# Designing a minibinder against a ferric uptake regulation protein

A phenylalanine stands out from a β-strand of our target, the ferric uptake regulation protein from Sutterellaceae. Valines and a tyrosine lie nearby, with charged residues around them. Every structure and every effect on binding described here is a computational prediction, not a measurement.

The target sequence is: MPRSTRYTTRQRAAVLACLKERTGQYLGVQDVADAVKKLGVSVGLTTIYRNLDTLVEEGAVRKFVVDKNSAAVYEYLDDPHTEEFHVKCRACGTLFHLRCSEIERMAAALSGHLLEDHGVELDFQSSVIQGLCKDCRAKADAAKAAAADQTIENG

The 90-residue starting binder is: GFELRLGPFRVRARRRGAIVYVLVRGRLPEPPSLDEVPRLVERVARRVERRIGFRLRVLEAIVDRKDRELEAEIRFRIYRAYVRRPEEEQ

Co-folded model of the target and the binder:
Amino acid sequence: MPRSTRYTTRQRAAVLACLKERTGQYLGVQDVADAVKKLGVSVGLTTIYRNLDTLVEEGAVRKFVVDKNSAAVYEYLDDPHTEEFHVKCRACGTLFHLRCSEIERMAAALSGHLLEDHGVELDFQSSVIQGLCKDCRAKADAAKAAAADQTIENG
Amino acid sequence: GFELRLGPFRVRARRRGAIVYVLVRGRLPEPPSLDEVPRLVERVARRVERRIGFRLRVLEAIVDRKDRELEAEIRFRIYRAYVRRPEEEQ
Repeated sequence: MPRSTRYTTRQRAAVLACLKERTGQYLGVQDVADAVKKLGVSVGLTTIYRNLDTLVEEGAVRKFVVDKNSAAVYEYLDDPHTEEFHVKCRACGTLFHLRCSEIERMAAALSGHLLEDHGVELDFQSSVIQGLCKDCRAKADAAKAAAADQTIENG
Repeated sequence: GFELRLGPFRVRARRRGAIVYVLVRGRLPEPPSLDEVPRLVERVARRVERRIGFRLRVLEAIVDRKDRELEAEIRFRIYRAYVRRPEEEQ
């Protein structure tokens, strides 16, 4: 491969890495340029635009323009097969997200089983599961221990 | 192409190969906030997926919020066939 092609790959990798580090955030071109510069990769804004446009066409990055006079913003788009749990605490109402490789493996296994054996497709990405957040679970555990101590004294 | 409704929005869609071009138009009591725009785009994606039988990724959305009107031009890419829902019948 020509040297220019290898240099272009390095520039692309730097742009992608900066967006991946900031998953869930929308970044403008200047934000990306600043982050790439901190990695020691020297590129102009025209090159940043080209890399972002290429990544959008490949589906790795999504682009939003909100109101016509605003600059575009970009976000890294995870693999569509990546699962995350959306959980709402039934006690305090806090909505939170859980995502890790173990959750991904378990979600894939559950989805596969349900489809194969029950003909059911789960849509984890658009589903919100009721649960108990860490703080509310700790409160419930403490209240249960306190109640158990009272019961032992009376009995 | 085809057209469908999603709440107050009319959604018009055209497929060219692996790309689905979508135009969304509607009137709202208030324009959506910036934070609500990506959620709207994802809702549009899910509704279009059910109609065409393919899963979609958002490539680009250009949203114009003028007065109480919203217009969005969205490009989706097809990335796999839609898996049938259990209640879907022929």

The binder's fourth strand pairs with the target's backbone at Lys63 and Val65, while its first helix covers the target's Phe64, that prominent phenylalanine, and Val66. Each mutant is made from the template, meaning the best design so far, and its replacements are kept only if it outperforms that template. All replacements are in the binder.

## Leu34Lys, Glu42Ala and Arg57Gln

If the binder undergoes leucine 34 to lysine, glutamate 42 to alanine and arginine 57 to glutamine, its complex is predicted to form less readily. On the helix, Lys34 still touches the target's Val66, but Ala42 cannot make the salt bridge to the target's Arg62. On the fourth strand, Gln57 rests against the target's Leu77 as the arginine did. The binder shifts, and the lost bridge and the new charge beside a valine are both plausible costs.

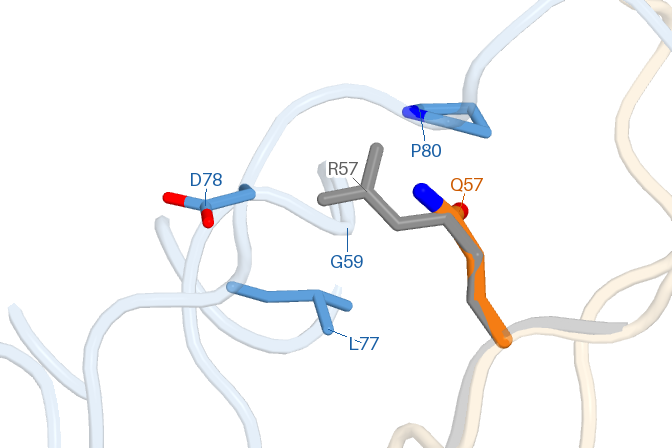
Arginine 57 to glutamine near the target's Gly59, Leu77 and Asp78, with the old binder superposed on the new pose, the old side chain gray, the new one orange and target residues blue. Each close-up shows one of several predicted models, with close polar atoms joined by dashes; the discussion ignores those that don't recur across predictions.

## Arg57Tyr, Glu60Thr and Ala61Arg

As for arginine 57 to tyrosine, glutamate 60 to threonine and alanine 61 to arginine, the binder is expected to end up binding much worse. No reliable pose emerges, so we can reason only from the template's fourth strand. Threonine cannot reproduce Glu60's salt bridge to the target's Lys63, and arginine may be too large where Ala61 tucks against the target's Phe64.

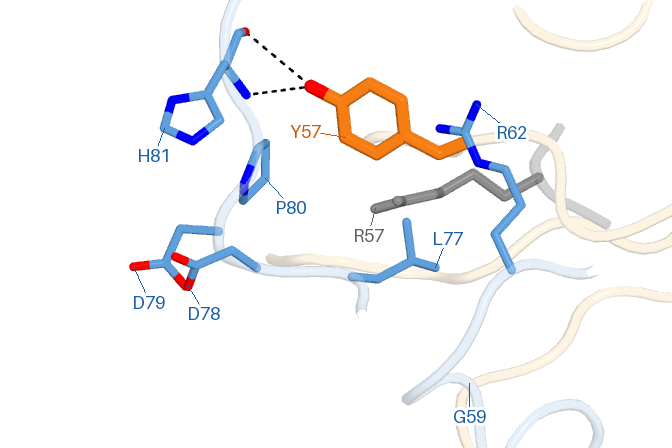
Arginine 57 to tyrosine, with the target's Gly59, Arg62 and Leu77 through His81.

## Val37Leu and Asp64Lys

Here the changes are valine 37 to leucine and aspartate 64 to lysine, and the computed outcome is a decline in binding. Val37 on the helix touches the target's Phe64 and Val66, whereas leucine keeps only Val66 in a shifted pose. Lys64 removes a like-charge pairing with the target's Asp67, but only grazes that residue and loses the aspartate's contact with the target's Lys68. Any electrostatic relief seems too small to pay for the lost packing.

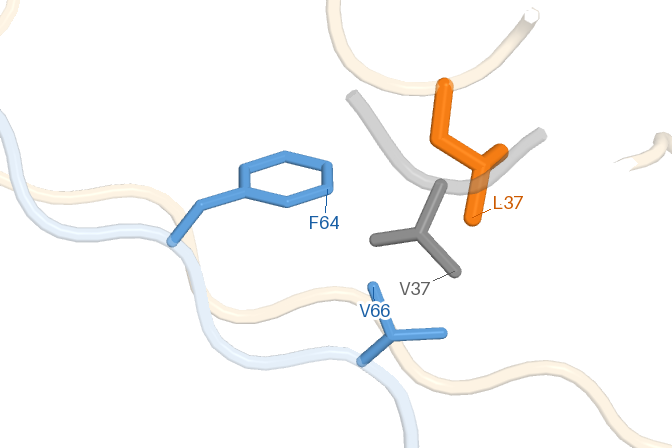
Valine 37 to leucine beside the target's Phe64 and Val66.

## Leu59Tyr and Arg65Leu

The sequence containing leucine 59 to tyrosine and arginine 65 to leucine is predicted to bind far more loosely. Its position on the target is uncertain. In the template, Leu59 begins the strand pairing and leans on the target's Val56, where a tyrosine ring might not fit. Further along the strand, leucine cannot supply Arg65's salt bridge to the target's Asp67.

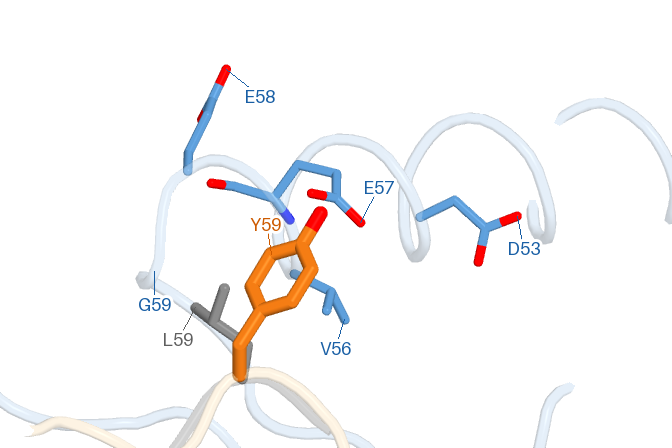
Leucine 59 to tyrosine, overlaid on the template's pose, near the target's Asp53, Val56 and Glu57.

## Ile62Pro and Arg65Val

With isoleucine 62 to proline and arginine 65 to valine, modelled binding deteriorates sharply. The mutant has no dependable docking geometry. Ile62 lies against the target's Val65 in the middle of the paired strand, and proline, with its constrained backbone and missing amide hydrogen, could distort that strand. Valine also gives up the bridge to the target's Asp67.

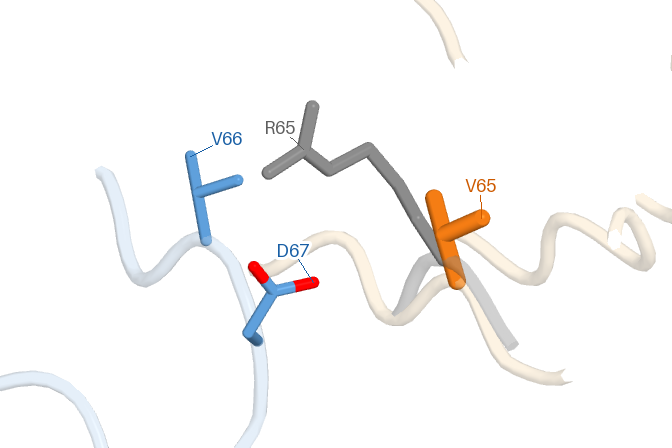
Arginine 65 to valine, placed on the template's pose, beside the target's Val66 and Asp67.

## Leu59Val and Arg80His

Given leucine 59 to valine and arginine 80 to histidine, the binder is expected to bind worse. Again the pose is unresolved. Arg80 sits in a loop with no lasting target contact, so suspicion falls on the shorter Val59, which may not reach the target's Val56. Together with the tyrosine mutant, this hints that leucine is about the right size.

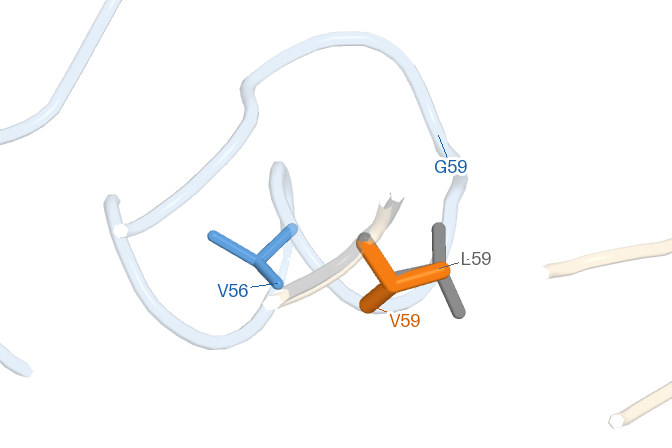
Leucine 59 to valine, superposed on the template's pose, with the target's Val56 and Gly59.

## Arg57Gln, Glu60Arg and Arg80Val

If the binder takes arginine 57 to glutamine, glutamate 60 to arginine and arginine 80 to valine, the complex is predicted to form far less readily. No arrangement can be trusted. Gln57 was compatible with a defined pose earlier, and Arg80 has no steady partner. The likeliest cause is therefore Arg60, which puts a positive charge where glutamate paired with the target's Lys63.

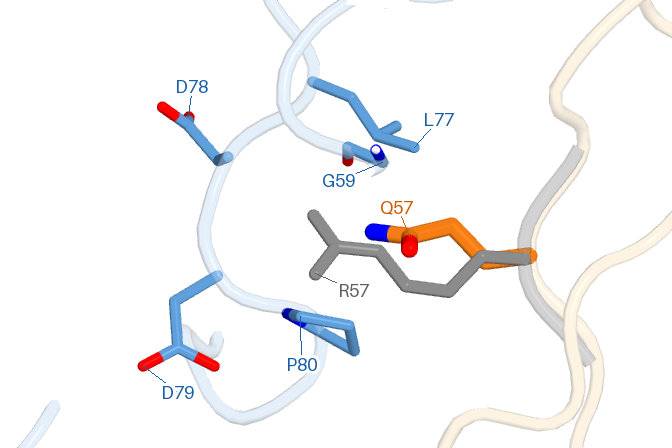
Arginine 57 to glutamine, set on the template's pose, near the target's Gly59 and Leu77 through Pro80.

## Glu42Trp, Arg46His and Ala61Trp

As for glutamate 42 to tryptophan, arginine 46 to histidine and alanine 61 to tryptophan, the modelled binder ends up binding much worse. It finds no convincing placement. Arg46 on the helix has no regular target contact, but Trp42 forfeits the bridge to the target's Arg62. Trp61, like arginine before it, probably crowds the space beside the target's Phe64.

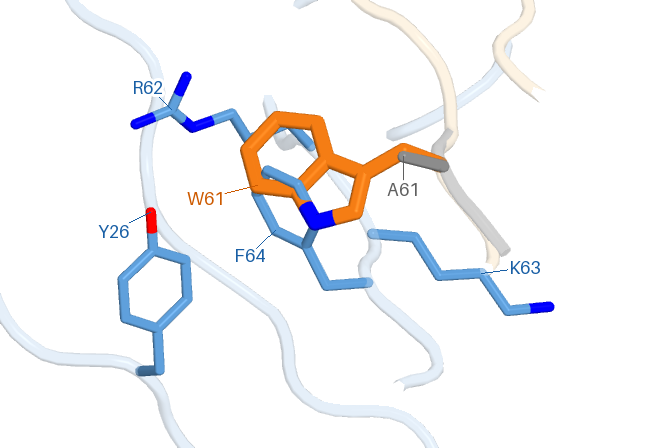
Alanine 61 to tryptophan, overlaid on the template's pose, among the target's Tyr26, Arg62, Lys63 and Phe64.

## Arg57Trp and Glu60Phe

The replacements are arginine 57 to tryptophan and glutamate 60 to phenylalanine, and the predicted result is a steep decline in binding. The docking is indeterminate. Phenylalanine offers the target's Lys63 no countercharge, and tryptophan may be awkward where Arg57 lay along the target's Leu77. Both aromatics tried at 57 come with a loss of Glu60, so we cannot judge them separately.

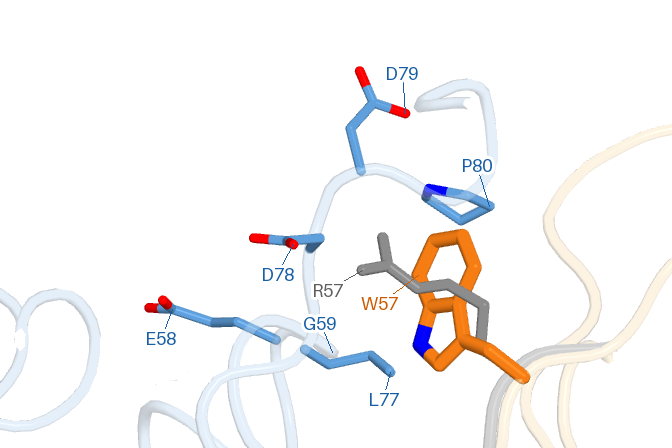
Arginine 57 to tryptophan, placed on the template's pose, near the target's Glu58, Gly59 and Leu77 through Pro80.

## Arg55Pro, Glu60Gln and Arg77Asn

The sequence carrying arginine 55 to proline, glutamate 60 to glutamine and arginine 77 to asparagine is computed to bind more loosely. It too lacks a credible pose. Arg55 is a loop residue without a stable partner, while Arg77 on the fifth strand hydrogen-bonds to the backbone of the target's Glu58, which asparagine may not reach. Glutamine keeps Glu60's shape without its charge, suggesting that the charge matters, although no mutant isolates it.

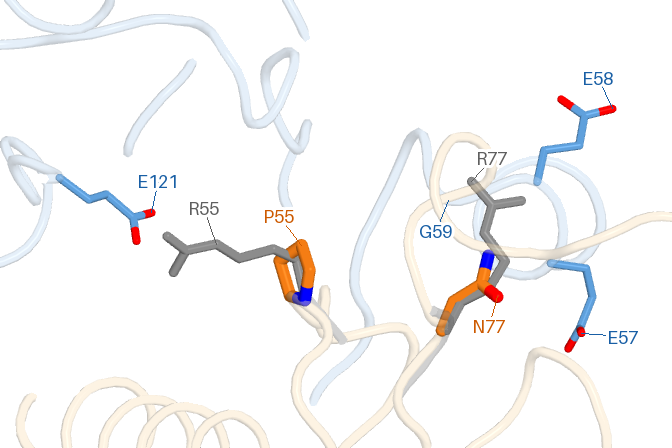
Arginine 77 to asparagine and arginine 55 to proline, set on the template's pose, with the target's Glu57, Glu58, Gly59 and Glu121.

## Pro38Val and Val83Ala

With proline 38 to valine and valine 83 to alanine, predicted binding improves greatly. This mutant becomes the template. Val38 touches the target's Tyr26 and Phe64 just as proline did, and loop position 83 has no steady contact before or after. The binder shifts, however, and its Leu34 now reaches the target's Tyr26, Phe64 and Val73 as well as Val66.

Removing a helical proline may let the helix settle more fully onto this hydrophobic patch, though Ala83 could contribute. The binder's Arg65 loses its contacts with the target's Val66 and Asp67, so these appear dispensable in the new pose.

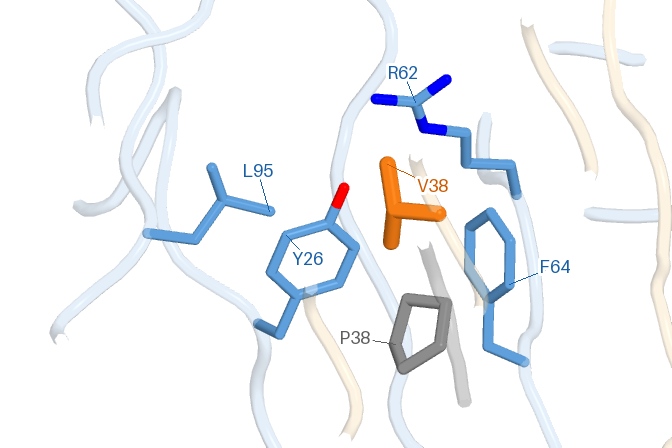
Proline 38 to valine, with the target's Tyr26, Arg62, Phe64 and Leu95.

## Leu34Gln, Arg46Glu and Tyr79Arg

Given leucine 34 to glutamine, arginine 46 to glutamate and tyrosine 79 to arginine, the binder is expected to bind much worse. Gln34 keeps the target's Tyr26 and Val66 but loses Phe64 and Val73, and the binder's Val37 also slips off Phe64. Like lysine earlier, a polar residue seems ill suited here. In the loop, Tyr79 lay against the target's Pro80 and His81, whereas arginine only brushes Pro80. Position 46 stays clear of the target.

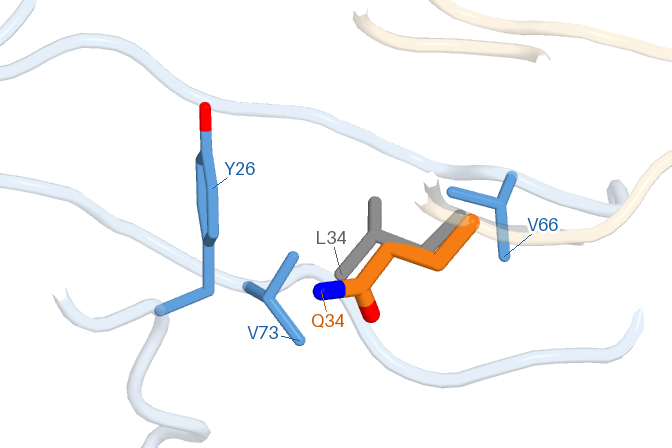
Leucine 34 to glutamine, with the old binder superposed on the new pose, beside the target's Tyr26, Val66 and Val73.

## Pro32Val, Arg50Phe and Ile62Asp

If the binder undergoes proline 32 to valine, arginine 50 to phenylalanine and isoleucine 62 to aspartate, the modelled complex forms far less readily. Loop position 32 skims the target's Val66 either way, and helix position 50 has no lasting contact. Asp62 retains the target's Val65 but loses Ile62's contact with the target's Lys68. Aspartate is a poor strand former and a poor neighbour for valine, which may outweigh a new hydrogen bond from the binder's Arg57 to the backbone of the target's Asp78.

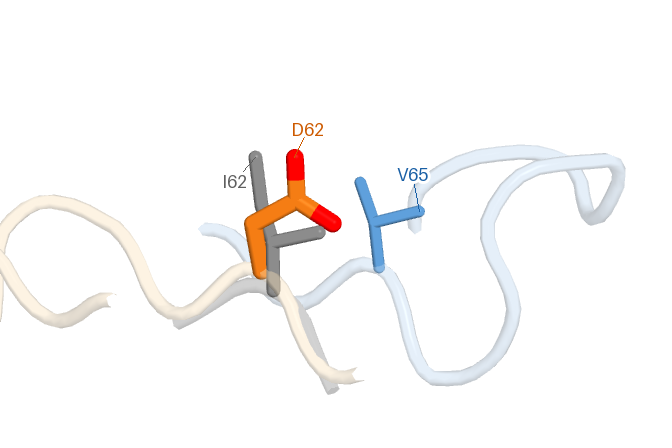
Isoleucine 62 to aspartate next to the target's Val65, with the old binder overlaid on the new pose.

## Ile19Thr, Ala81Asn and Arg84Pro

As for isoleucine 19 to threonine, alanine 81 to asparagine and arginine 84 to proline, the binder is predicted to end up binding better. All are carried into the template. Position 19 on the third strand and loop position 84 have no steady target contact with either residue. Asn81 lightly touches the target's His81, Glu83 and Glu104, which alanine did not. The pose adjusts, and the binder's Arg77 gains a salt bridge to the target's Glu57. That may help, but the contacts do not reveal which replacement is responsible.

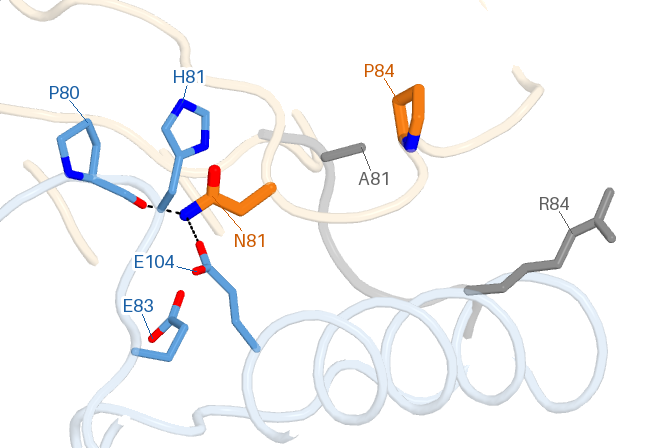
Alanine 81 to asparagine and arginine 84 to proline, with the old binder set on the new pose, near the target's Pro80, His81, Glu83 and Glu104.

## Pro8Asn, Glu42Arg and Asn81Ala

The changes are proline 8 to asparagine, glutamate 42 to arginine and asparagine 81 to alanine, and the computed outcome is a decline in binding. Arg42 finds a salt bridge to the target's Glu84 and a hydrogen bond to its His86, but now faces the like charge of its Arg62. As the binder moves, Leu59 leaves the target's Val56 and Arg77 loses its bridge to the target's Glu57. Ala81 gives up the asparagine's light contacts, and loop position 8 remains uninvolved. The new interactions apparently do not repay these losses.

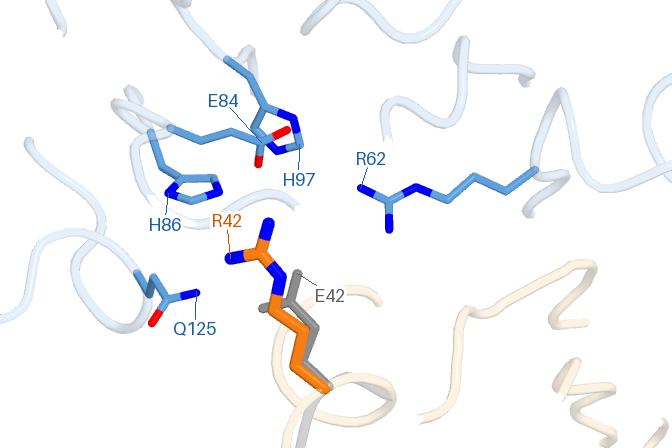
Glutamate 42 to arginine, with the old binder superposed on the new pose, among the target's Arg62, Glu84 and His86.

## What this target wants

The best design carries isoleucine 19 to threonine, proline 38 to valine, alanine 81 to asparagine, valine 83 to alanine and arginine 84 to proline. Its interface is confidently modelled, and it is predicted to bind far better than the starting binder.

Its sequence is: GFELRLGPFRVRARRRGATVYVLVRGRLPEPPSLDEVVRLVERVARRVERRIGFRLRVLEAIVDRKDRELEAEIRFRIYRNYAPRPEEEQ

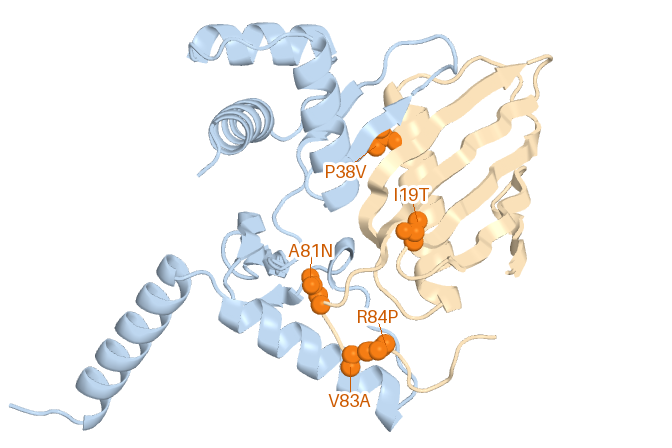
The whole final complex, with the target pale blue, the binder pale orange and side chains that differ from the start as orange spheres.

The predictions favor an aliphatic helix face, made of the binder's Leu34, Val37, Val38 and Val41, over the target's Tyr26, Phe64, Val66 and Val73. Beside it they favor a regular paired strand, with the binder's Leu59 against the target's Val56, a small Ala61 against Phe64, and Ile62 and Val63 against Val65 and Val66. Around this core they favor complementary charges: the binder's Glu42 for the target's Arg62, Glu60 for Lys63, and Arg75 and Arg77 for Glu57.

They disfavor polar side chains at binder position 34, resizing Leu59, bulk at 61, proline or aspartate at 62, and giving up either glutamate. Because every mutant combines replacements, each of these preferences remains an inference.